# Fitting a Minibinder to DinB

How can a small helical protein grip a surface that is greasy in one place, charged in the next, and lined in part by exposed backbone? That is the problem posed by this site on the bacterial damage-inducible protein DinB, where leucines and phenylalanines lie among histidines, arginines and acidic loops.

Target sequence: MLAVQARDMAAYNRWMNQRMYAVCAELSDSERKKDTGAFFKSIHGTLNHILLGDKIWLGRFLGKPFQASDLGEELHSEFETLWEDRAATDEIIASWAAALTDSELASKLEYTSLVNPSTRKYEMWLVVAHFFNHQTHHRGQITTLLSQCGQDIGVTDIIWLPDVVERNV

Starting binder, 63 residues: QPLSEDAKDPKMQPVAREMAEKSLERNGGSLDEGDLARLIYFVSLQFDIPERDARQLVDVVRQ

This is the structural model for those sequences.
């Protein structure tokens, strides 16, 4: 993975979240929280899970561990607070990705958590790929749930990301 | 059923027990198959261990 790929994936994440949350905001709170049988139960549950996964991995990348000891399945019961935290987290992801280098991506991530005393060591590019893949996997679940509610977020293809379109002119 | 080193770790078990207890409370005092799968996935994610080991740890702390 090149650093430019990580920056594009961070921009894609922000672009998709802005559009997806705007569509989710058109639903009632009960509709977002309706248990549809999805793995994380509802749209709201799936949105919470994506944010939780992002915070845990960002903590590892930044050396500032995130620890949710209270199940963490629901960081925010209120959609407005969830949306605010999603937007703030996307700014952190974008800033982190902007500072990544090809050399860092070719190296290893090493961290130790207070919960698991074992030092973990990963290929950096692989865990960064996992980070963005996890987001996209669960956003795919949300687009399906939204379609079942008669909602559409529009085109999801990364090739239509405005910065990608602009530079391929 | 031999336990992994992670499932036997005295620092991990109290935290995993707290997570399992909060999952029970959130789910009205019982965990169906989906609730258990989510708990195991969250334990795996939080402790950075394979889901097999997270399942063993969850099983130990729920006894």
């Amino acid at each position: 993975m090149l650093a430019v790929q990580a920056r594009d994936m961070a921009a894609y994440n922000r672009w998709m979240n802005q559009r997806m949350y705007a569509v989710c905001a058109e639903l009632s709170d009960s509709e977002r929280k309706k248990d549809t049988g999805a793995f994380f139960k509802s749209i709201h549950g799936t949105l919470n899970h994506i944010l939780l996964g992002d915070k845990i991995w960002l903590g590892r990348f930044l050396g500032k561990p995130f620890q949710a000891s209270d199940l963490g399945e629901e960081l925010h019961s209120e959609f407005e607070t969830l949306w605010e935290d999603r937007a703030a987290t996307d700014e952190i992801i974008a800033s982190w990705a902007a500072a990544l280098t090809d050399s860092e991506l070719a190296s290893k991530l090493e961290y130790t958590s207070l919960v698991n005393p074992s030092t973990r060591k990963y290929e950096m590019w692989l865990v960064v790929a996992h980070f963005f893949n996890h987001q996209t996997h669960h956003r795919g679940q949300i687009t399906t749930l939204l379609s079942q509610c008669g909602q559409d977020i529009g085109v999801t293809d990364i090739i239509w990301l405005p910065d990608v379109v602009e530079r391929n002119v | 059923q031999p336990l992994s080193e992670d499932a036997k770790d005295p620092k991990m078990q109290p935290v995993a027990r707290e997570m399992a207890e909060k999952s029970l409370e959130r789910n009205g005092g019982s965990l169906d198959e989906g609730d258990l799968a989510r708990l195991i996935y969250f334990v795996s994610l939080q402790f950075d261990i394979p889901e097999r080991d997270a399942r063993q740890l969850v099983d130990v702390v729920r006894q």

Every structure and every effect on binding here comes from computer prediction, not from measurement. Mutations always refer to the binder, which meets the target mainly through its second and third helices. Each variant is built on the best design so far, and replaces it only if predicted to bind better.

## 1. Asp35→Arg + Gln46→Asn + Phe47→Val

In helix 3, Asp35 forms a salt bridge with target Lys41, Gln46 rests on target Gln67, and Phe47 covers target Val115. Does this variant gain or lose affinity?

Prediction: It loses a great deal, and no reliable complex emerges. Arginine would face a like charge and valine offers less surface, but we cannot separate the three effects.

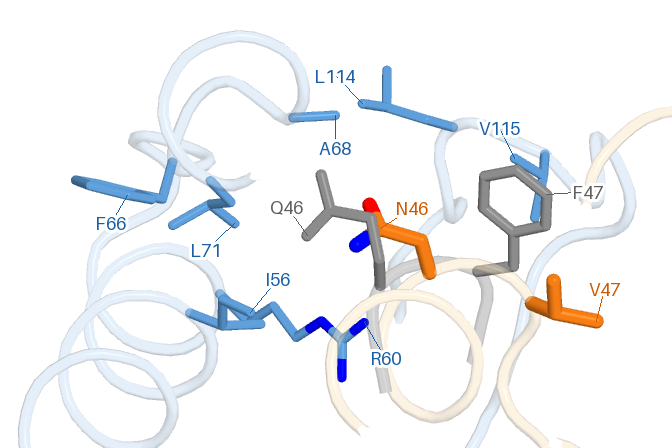
Gln46→Asn and Phe47→Val near target Arg60, Leu71 and Val115, with old side chains gray, new ones orange and target residues blue. Dashes in these pictures mark polar contacts in a single prediction; some don't hold up in repeat predictions, and the text doesn't count them.

## 2. Gly34→Arg

Gly34, in helix 3, has no steady partner. Does arginine render the binder less effective?

Prediction: No, about equally effective. Arg34 reaches target Asp35, Gly37 and the Ala38 backbone. However, the binder's own Asp35 loses its bridge to target Lys41, and Val15 leaves target Val115, so gains and losses may cancel.

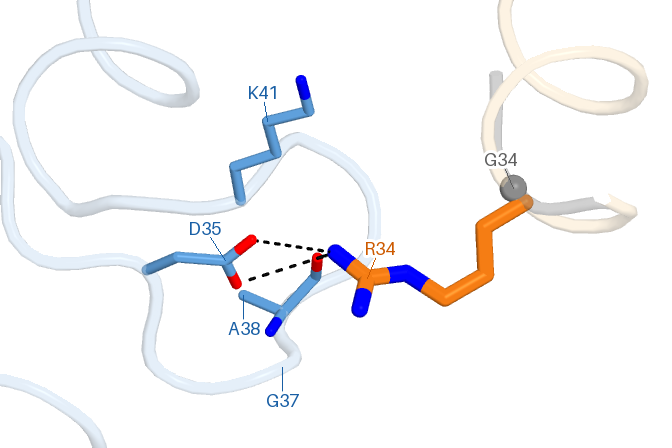
Gly34→Arg beside target Asp35, Gly37, Ala38 and Lys41.

## 3. Asn27→Lys

Asn27, in helix 2, hydrogen-bonds to target Lys41. Does lysine reduce affinity?

Prediction: No, it leaves it about as is. The hydrogen bond gives way to neighboring positive charges, which water can presumably screen.

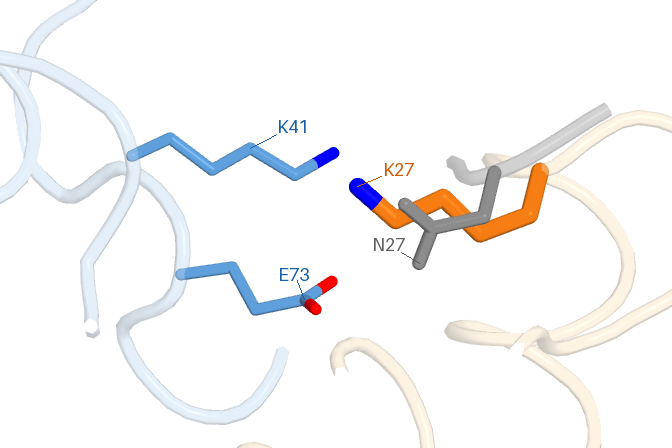
Asn27→Lys near target Lys41 and Glu73.

## 4. Arg38→His + Leu45→Gln

Both sit in helix 3. Arg38 lies along target Phe39, Phe40 and Lys41 and bonds to the Phe39 backbone, while Leu45 presses on target Ile56. Would you keep this variant or drop it?

Prediction: Drop it; binding suffers. His38 reaches target Gly45, His49 and Leu75, and Gln45 adds a hydrogen bond to target Arg60. But the binder shifts, and Asn27 and Asp35 both release target Lys41. The new contacts apparently fail to repay the old.

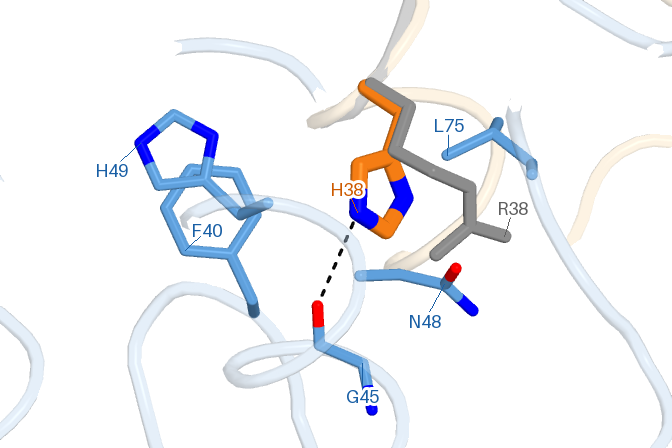
Arg38→His near target Phe40, Gly45, His49 and Leu75, with the two designs superimposed.

## 5. Asp9→Glu + Arg38→Leu + Tyr41→Ser

Loop residue Asp9 grazes target Pro117, and Arg38 holds the target's Phe39 loop. Tyr41, in helix 3, meets target Phe40 and hydrogen-bonds to His49 and His134. Any binding penalty?

Prediction: Yes, a heavy one, with no convincing placement. Leucine cannot make arginine's hydrogen bond, and serine is probably too short to reach the histidines.

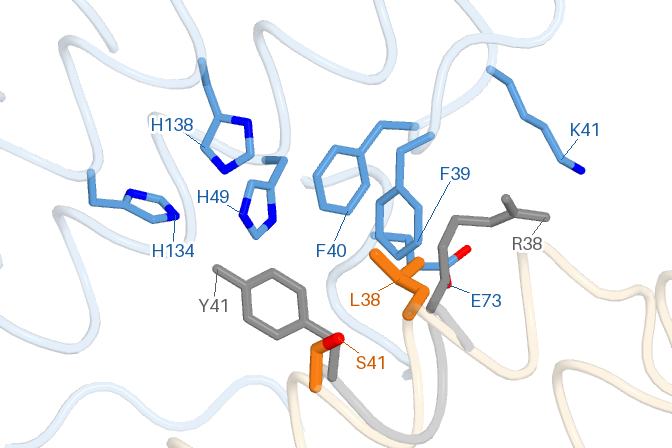
Arg38→Leu and Tyr41→Ser overlaid on the earlier complex, near target Phe39, Phe40, His49 and His134.

## 6. Glu18→Lys

Glu18, in helix 2, makes no lasting contact with the target. Is binding gained or reduced by reversing its charge?

Prediction: Gained, and Lys18 is carried forward. It has no steady partner either, so contacts do not explain the result. A positive charge may simply suit the acidic loop around target Asp70.

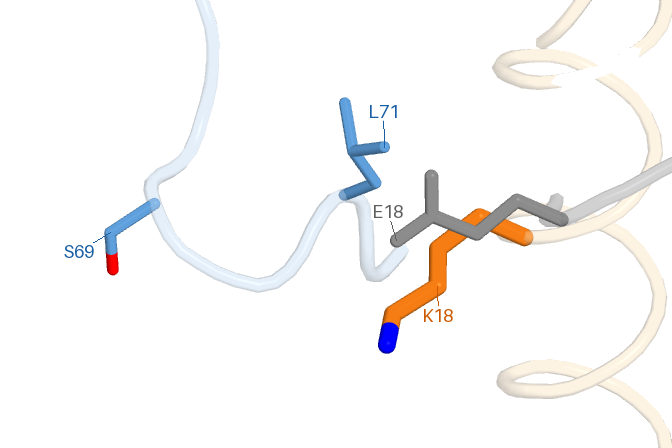
Glu18→Lys near target Ser69 and Leu71.

## 7. Met12→Arg + Asn27→Gln + Leu45→Thr

Met12, in helix 2, leans on target Asn116, Asn27 bonds to target Lys41, and Leu45 covers target Ile56. Does affinity rise or fall?

Prediction: It falls steeply, and the binder finds no dependable position. Threonine's short, branched side chain may cover Ile56 poorly, though the other mutations could contribute.

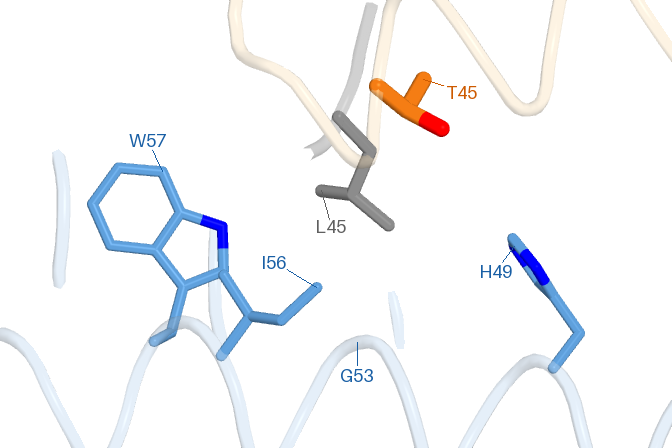
Leu45→Thr near target His49, Gly53, Ile56 and Trp57.

## 8. Arg38→Trp

Arg38 touches two target phenylalanines and sits near the like charge of target Lys41. Does an uncharged aromatic make the binder less effective?

Prediction: Yes, far less; the model cannot dock it with confidence. This lone mutation suggests that the spot needs arginine's slender reach and backbone hydrogen bond more than aromatic bulk.

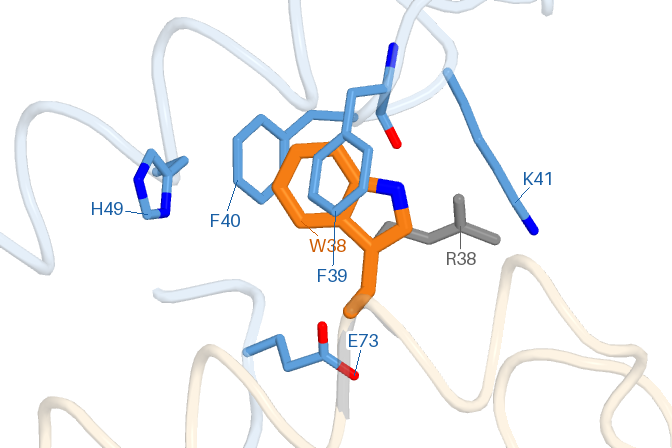
Arg38→Trp overlaid on the earlier complex, near target Phe39, Phe40 and Lys41.

## 9. Ala37→Phe + Tyr41→Asn + Gln46→Asp

Along helix 3, Ala37 sits against target Phe39, Tyr41 engages target Phe40, His49 and His134, and Gln46 now only brushes the surface. Does this combination reduce affinity?

Prediction: Yes, sharply, leaving no trustworthy complex. Losing the Tyr41 ring is again a suspect, as is crowding by Phe37.

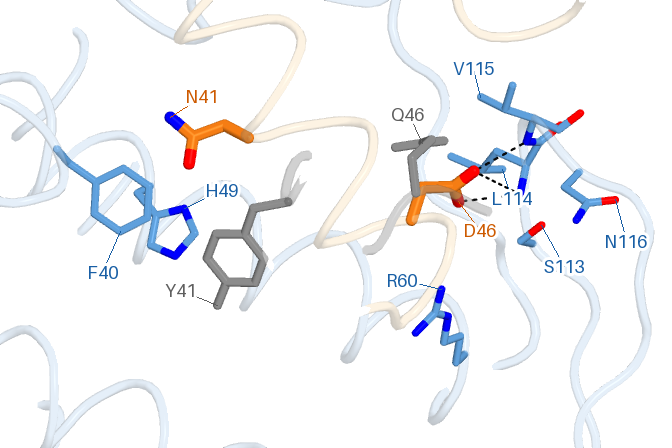
Gln46→Asp and Tyr41→Asn near target Phe40, His49, Arg60 and Val115.

## 10. Lys18→Glu + Leu39→Phe + Phe42→Tyr

Lys18 has no fixed partner. In helix 3, Leu39 skims target Glu73, and Phe42 nestles against target Leu52, Gly72 and Glu73. Keep or drop?

Prediction: Drop it; binding weakens. Tyr42 adds hydrogen bonds to the backbone of target Leu71 and Gly72, Glu18 touches target Leu71, and Phe39 remains marginal. The variant also undoes the favorable charge reversal at 18, so we cannot simply blame tyrosine.

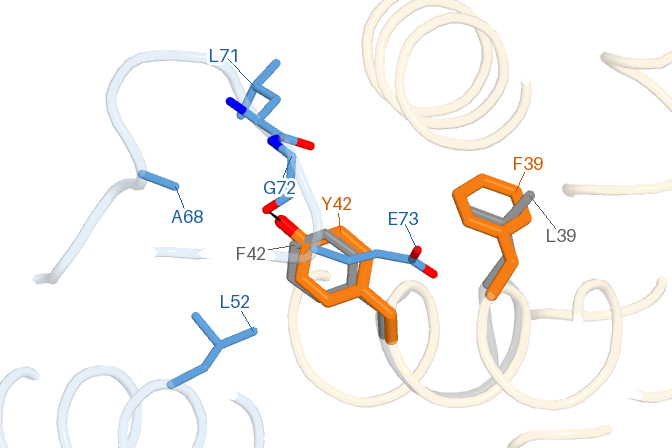
Phe42→Tyr and Leu39→Phe near target Leu52, Leu71, Gly72 and Glu73.

## 11. Tyr41→Leu + Phe42→Val + Asp48→Ile

Tyr41 meets the target's histidines and Phe42 its Leu52. Asp48, just beyond helix 3, pairs with target Arg120 and hydrogen-bonds to Tyr111 and Tyr122. Is there a binding penalty?

Prediction: Yes, a severe one, with no settled binding mode. These aliphatic side chains probably replace neither the rings nor the carboxylate's polar network.

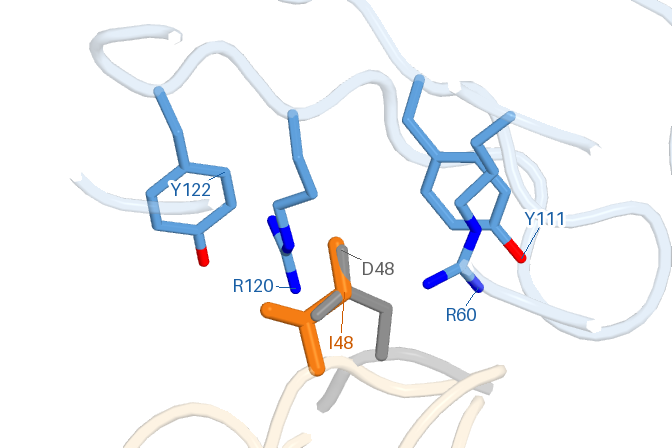
Asp48→Ile near target Arg60, Tyr111, Arg120 and Tyr122.

## 12. Asp9→Asn + Gln46→Tyr

Asp9 lightly touches target Pro117, while Gln46 hovers near target Ile56, Phe66 and Gln67. Is binding gained or reduced?

Prediction: Gained, and both mutations are carried forward. Tyr46 settles on target Leu71, as does binder Lys22, while Asn9 stays peripheral. Covering that leucine is a plausible reason, although removing the charge at 9 may also help.

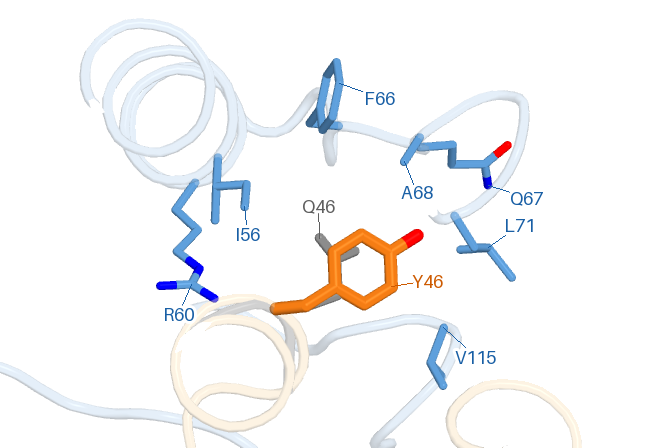
Gln46→Tyr near target Ile56, Phe66, Gln67 and Leu71.

## 13. Tyr46→Glu

Tyr46 rests on target Leu71. Does glutamate gain or lose affinity?

Prediction: It loses affinity. Glu46 hydrogen-bonds to target Ala68 and Ser69, and Lys18 pairs with target Asp70. Yet binder residues 15, 18, 19 and 46 all part from target Leu71. That nonpolar cluster seems worth more than the added polar bonds.

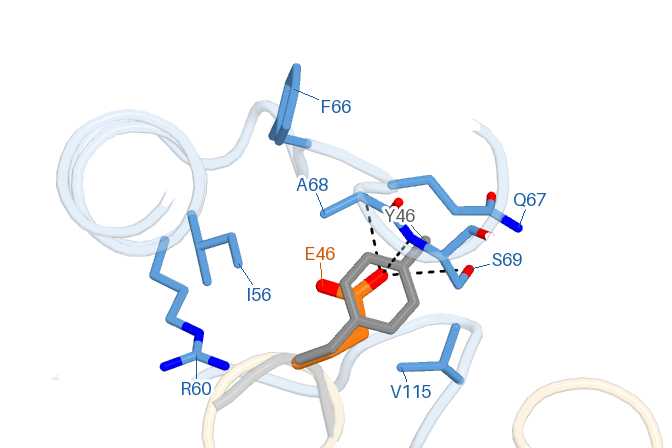
Tyr46→Glu near target Gln67, Ala68 and Ser69.

## 14. Met12→Lys + Arg38→Lys + Asp48→Met

Met12 contacts target Asn116, Arg38 bonds to the target's Phe39 backbone, and Asp48 bridges to target Arg120. Is the variant a less effective binder?

Prediction: Yes, much less. Lys38 retains only target Phe40. Met48 lies against target Trp57, Arg60 and Tyr122 but forfeits the polar network, and Lys12 brings positive charge near target Arg120. Each could hurt, and a new bridge from binder Asp6 to Arg120 does not compensate.

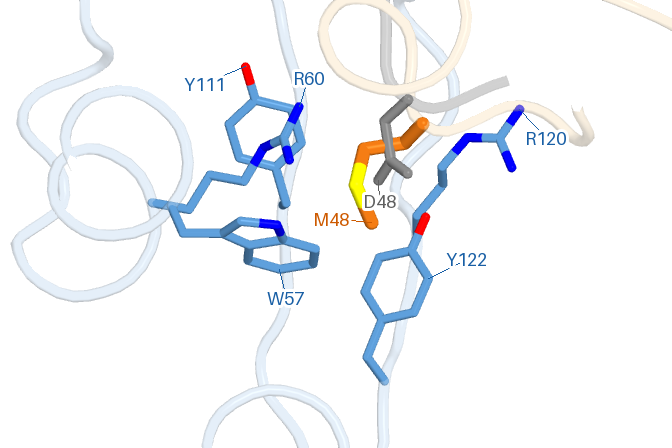
Asp48→Met near target Trp57, Arg60, Arg120 and Tyr122.

## 15. Leu39→Lys + Asp48→Tyr

Leu39 is on the fringe of target Glu73, while Asp48 sits among the target's arginines and tyrosines. Does this pair reduce affinity?

Prediction: Yes, drastically, and the binder's position becomes uncertain. A bulky neutral ring probably cannot stand in for the carboxylate, although Lys39 may also disturb the binder's fold.

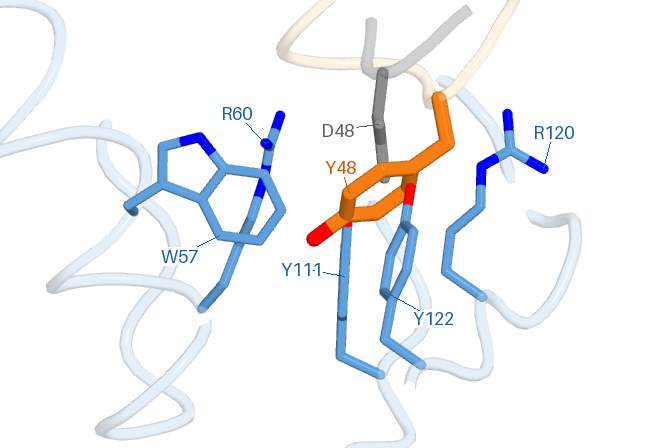
Asp48→Tyr overlaid on the earlier complex, near target Arg60, Tyr111, Arg120 and Tyr122.

## 16. Val15→Thr

Val15, in helix 2, touches target Leu71. Would you keep threonine or drop it?

Prediction: Either way; binding hardly shifts, so valine stays. Threonine makes the same contact, presumably because its shape is so similar.

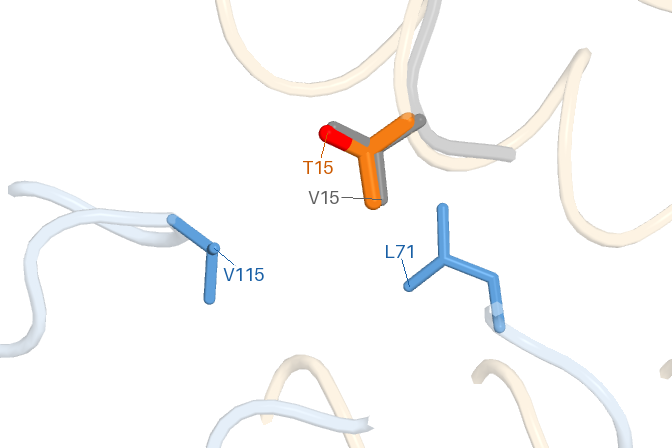
Val15→Thr beside target Leu71 and Val115.

## 17. Asn27→Gln

Asn27 hydrogen-bonds to target Lys41. Any binding penalty from a longer amide?

Prediction: None to speak of, and no bonus either. Gln27 preserves the bond. Since lysine is tolerated too, this position looks permissive and is unlikely to explain the loss in variant 7.

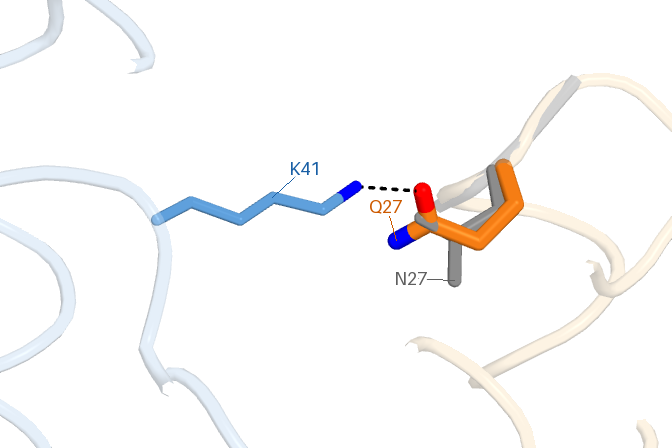
Asn27→Gln beside target Lys41.

## 18. Arg38→Gln + Phe42→Val + Leu45→Ile

Arg38 spans target Phe39 to Lys41, Phe42 covers target Leu52 and Leu71 to Glu73, and Leu45 meets target Ile56. Is binding gained or reduced?

Prediction: Greatly reduced. Ile45 still meets Ile56, but Gln38 keeps only Phe40, and Val42 loses Leu71 and Gly72. Binder Val15, Lys18 and Lys22 also leave target Leu71, suggesting that smaller side chains in helix 3 can loosen the grip of helix 2.

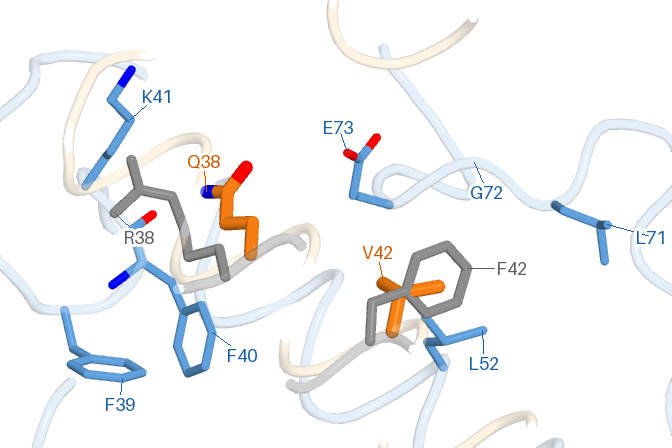
Arg38→Gln and Phe42→Val near target Phe39, Phe40, Leu52 and Leu71.

## 19. Asp6→Tyr + Gly34→Arg + Phe47→Met

Asp6, in helix 1, barely reaches target Asn116, Gly34 has no regular partner, and Phe47 lies on target Val115. Does the variant gain or lose affinity?

Prediction: It gains, and all three mutations are carried forward. Tyr6 hydrogen-bonds to target Arg120, Arg34 bonds to the target's Ala38 backbone, and Met47 maintains the Val115 contact. Arg34 alone made little difference earlier, so the benefit may come from the other two or from the combination.

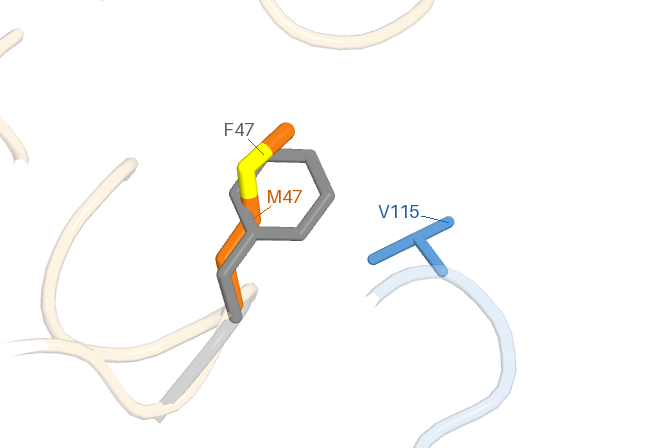
Phe47→Met beside target Val115.

## What does this target want?

The best design overall carries Asp6→Tyr + Asp9→Asn + Glu18→Lys + Gly34→Arg + Gln46→Tyr + Phe47→Met. It is predicted to bind far better than the starting design, with a confidently modelled interface.

Final sequence: QPLSEYAKNPKMQPVARKMAEKSLERNGGSLDERDLARLIYFVSLYMDIPERDARQLVDVVRQ

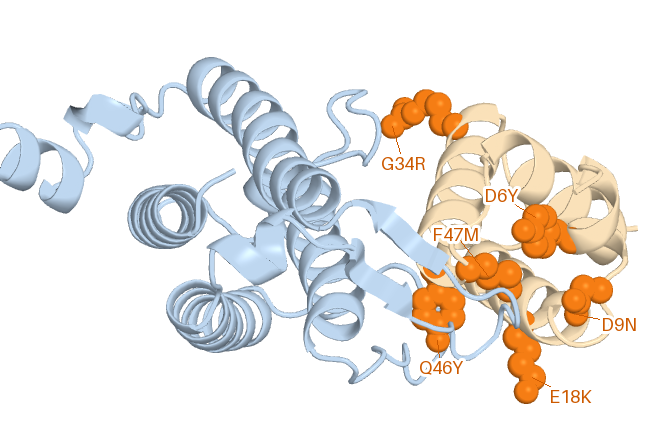
The final complex, with the target pale blue, the binder pale orange and side chains that differ from the start as orange spheres.

The predictions favor an interface carried by helix 3 and the loop after it. Arg38 suits the target's Phe39 loop, reaching along it to bond with the backbone. Tyr41 offers a ring and hydroxyl to the target's histidines, and Asp48 a compact negative charge to target Arg120, Tyr111 and Tyr122. Every variant replacing one of these fares worse, although only Arg38 is tested alone.

They also favor generous nonpolar cover: Phe42 on target Leu52, Leu45 on target Ile56, Met47 on target Val115, and Tyr46 joining helix 2 around target Leu71. Beside the target's acidic loop, lysine is preferred to glutamate at binder position 18, and binder Lys22 and Arg26 pair with target Asp70 and Glu74. Positions 15 and 27 tolerate the substitutions tried.

The predictions argue against shrinking the central aromatics, neutralizing Asp48, swapping Arg38 even for lysine, or trading the cover on target Leu71 for extra hydrogen bonds.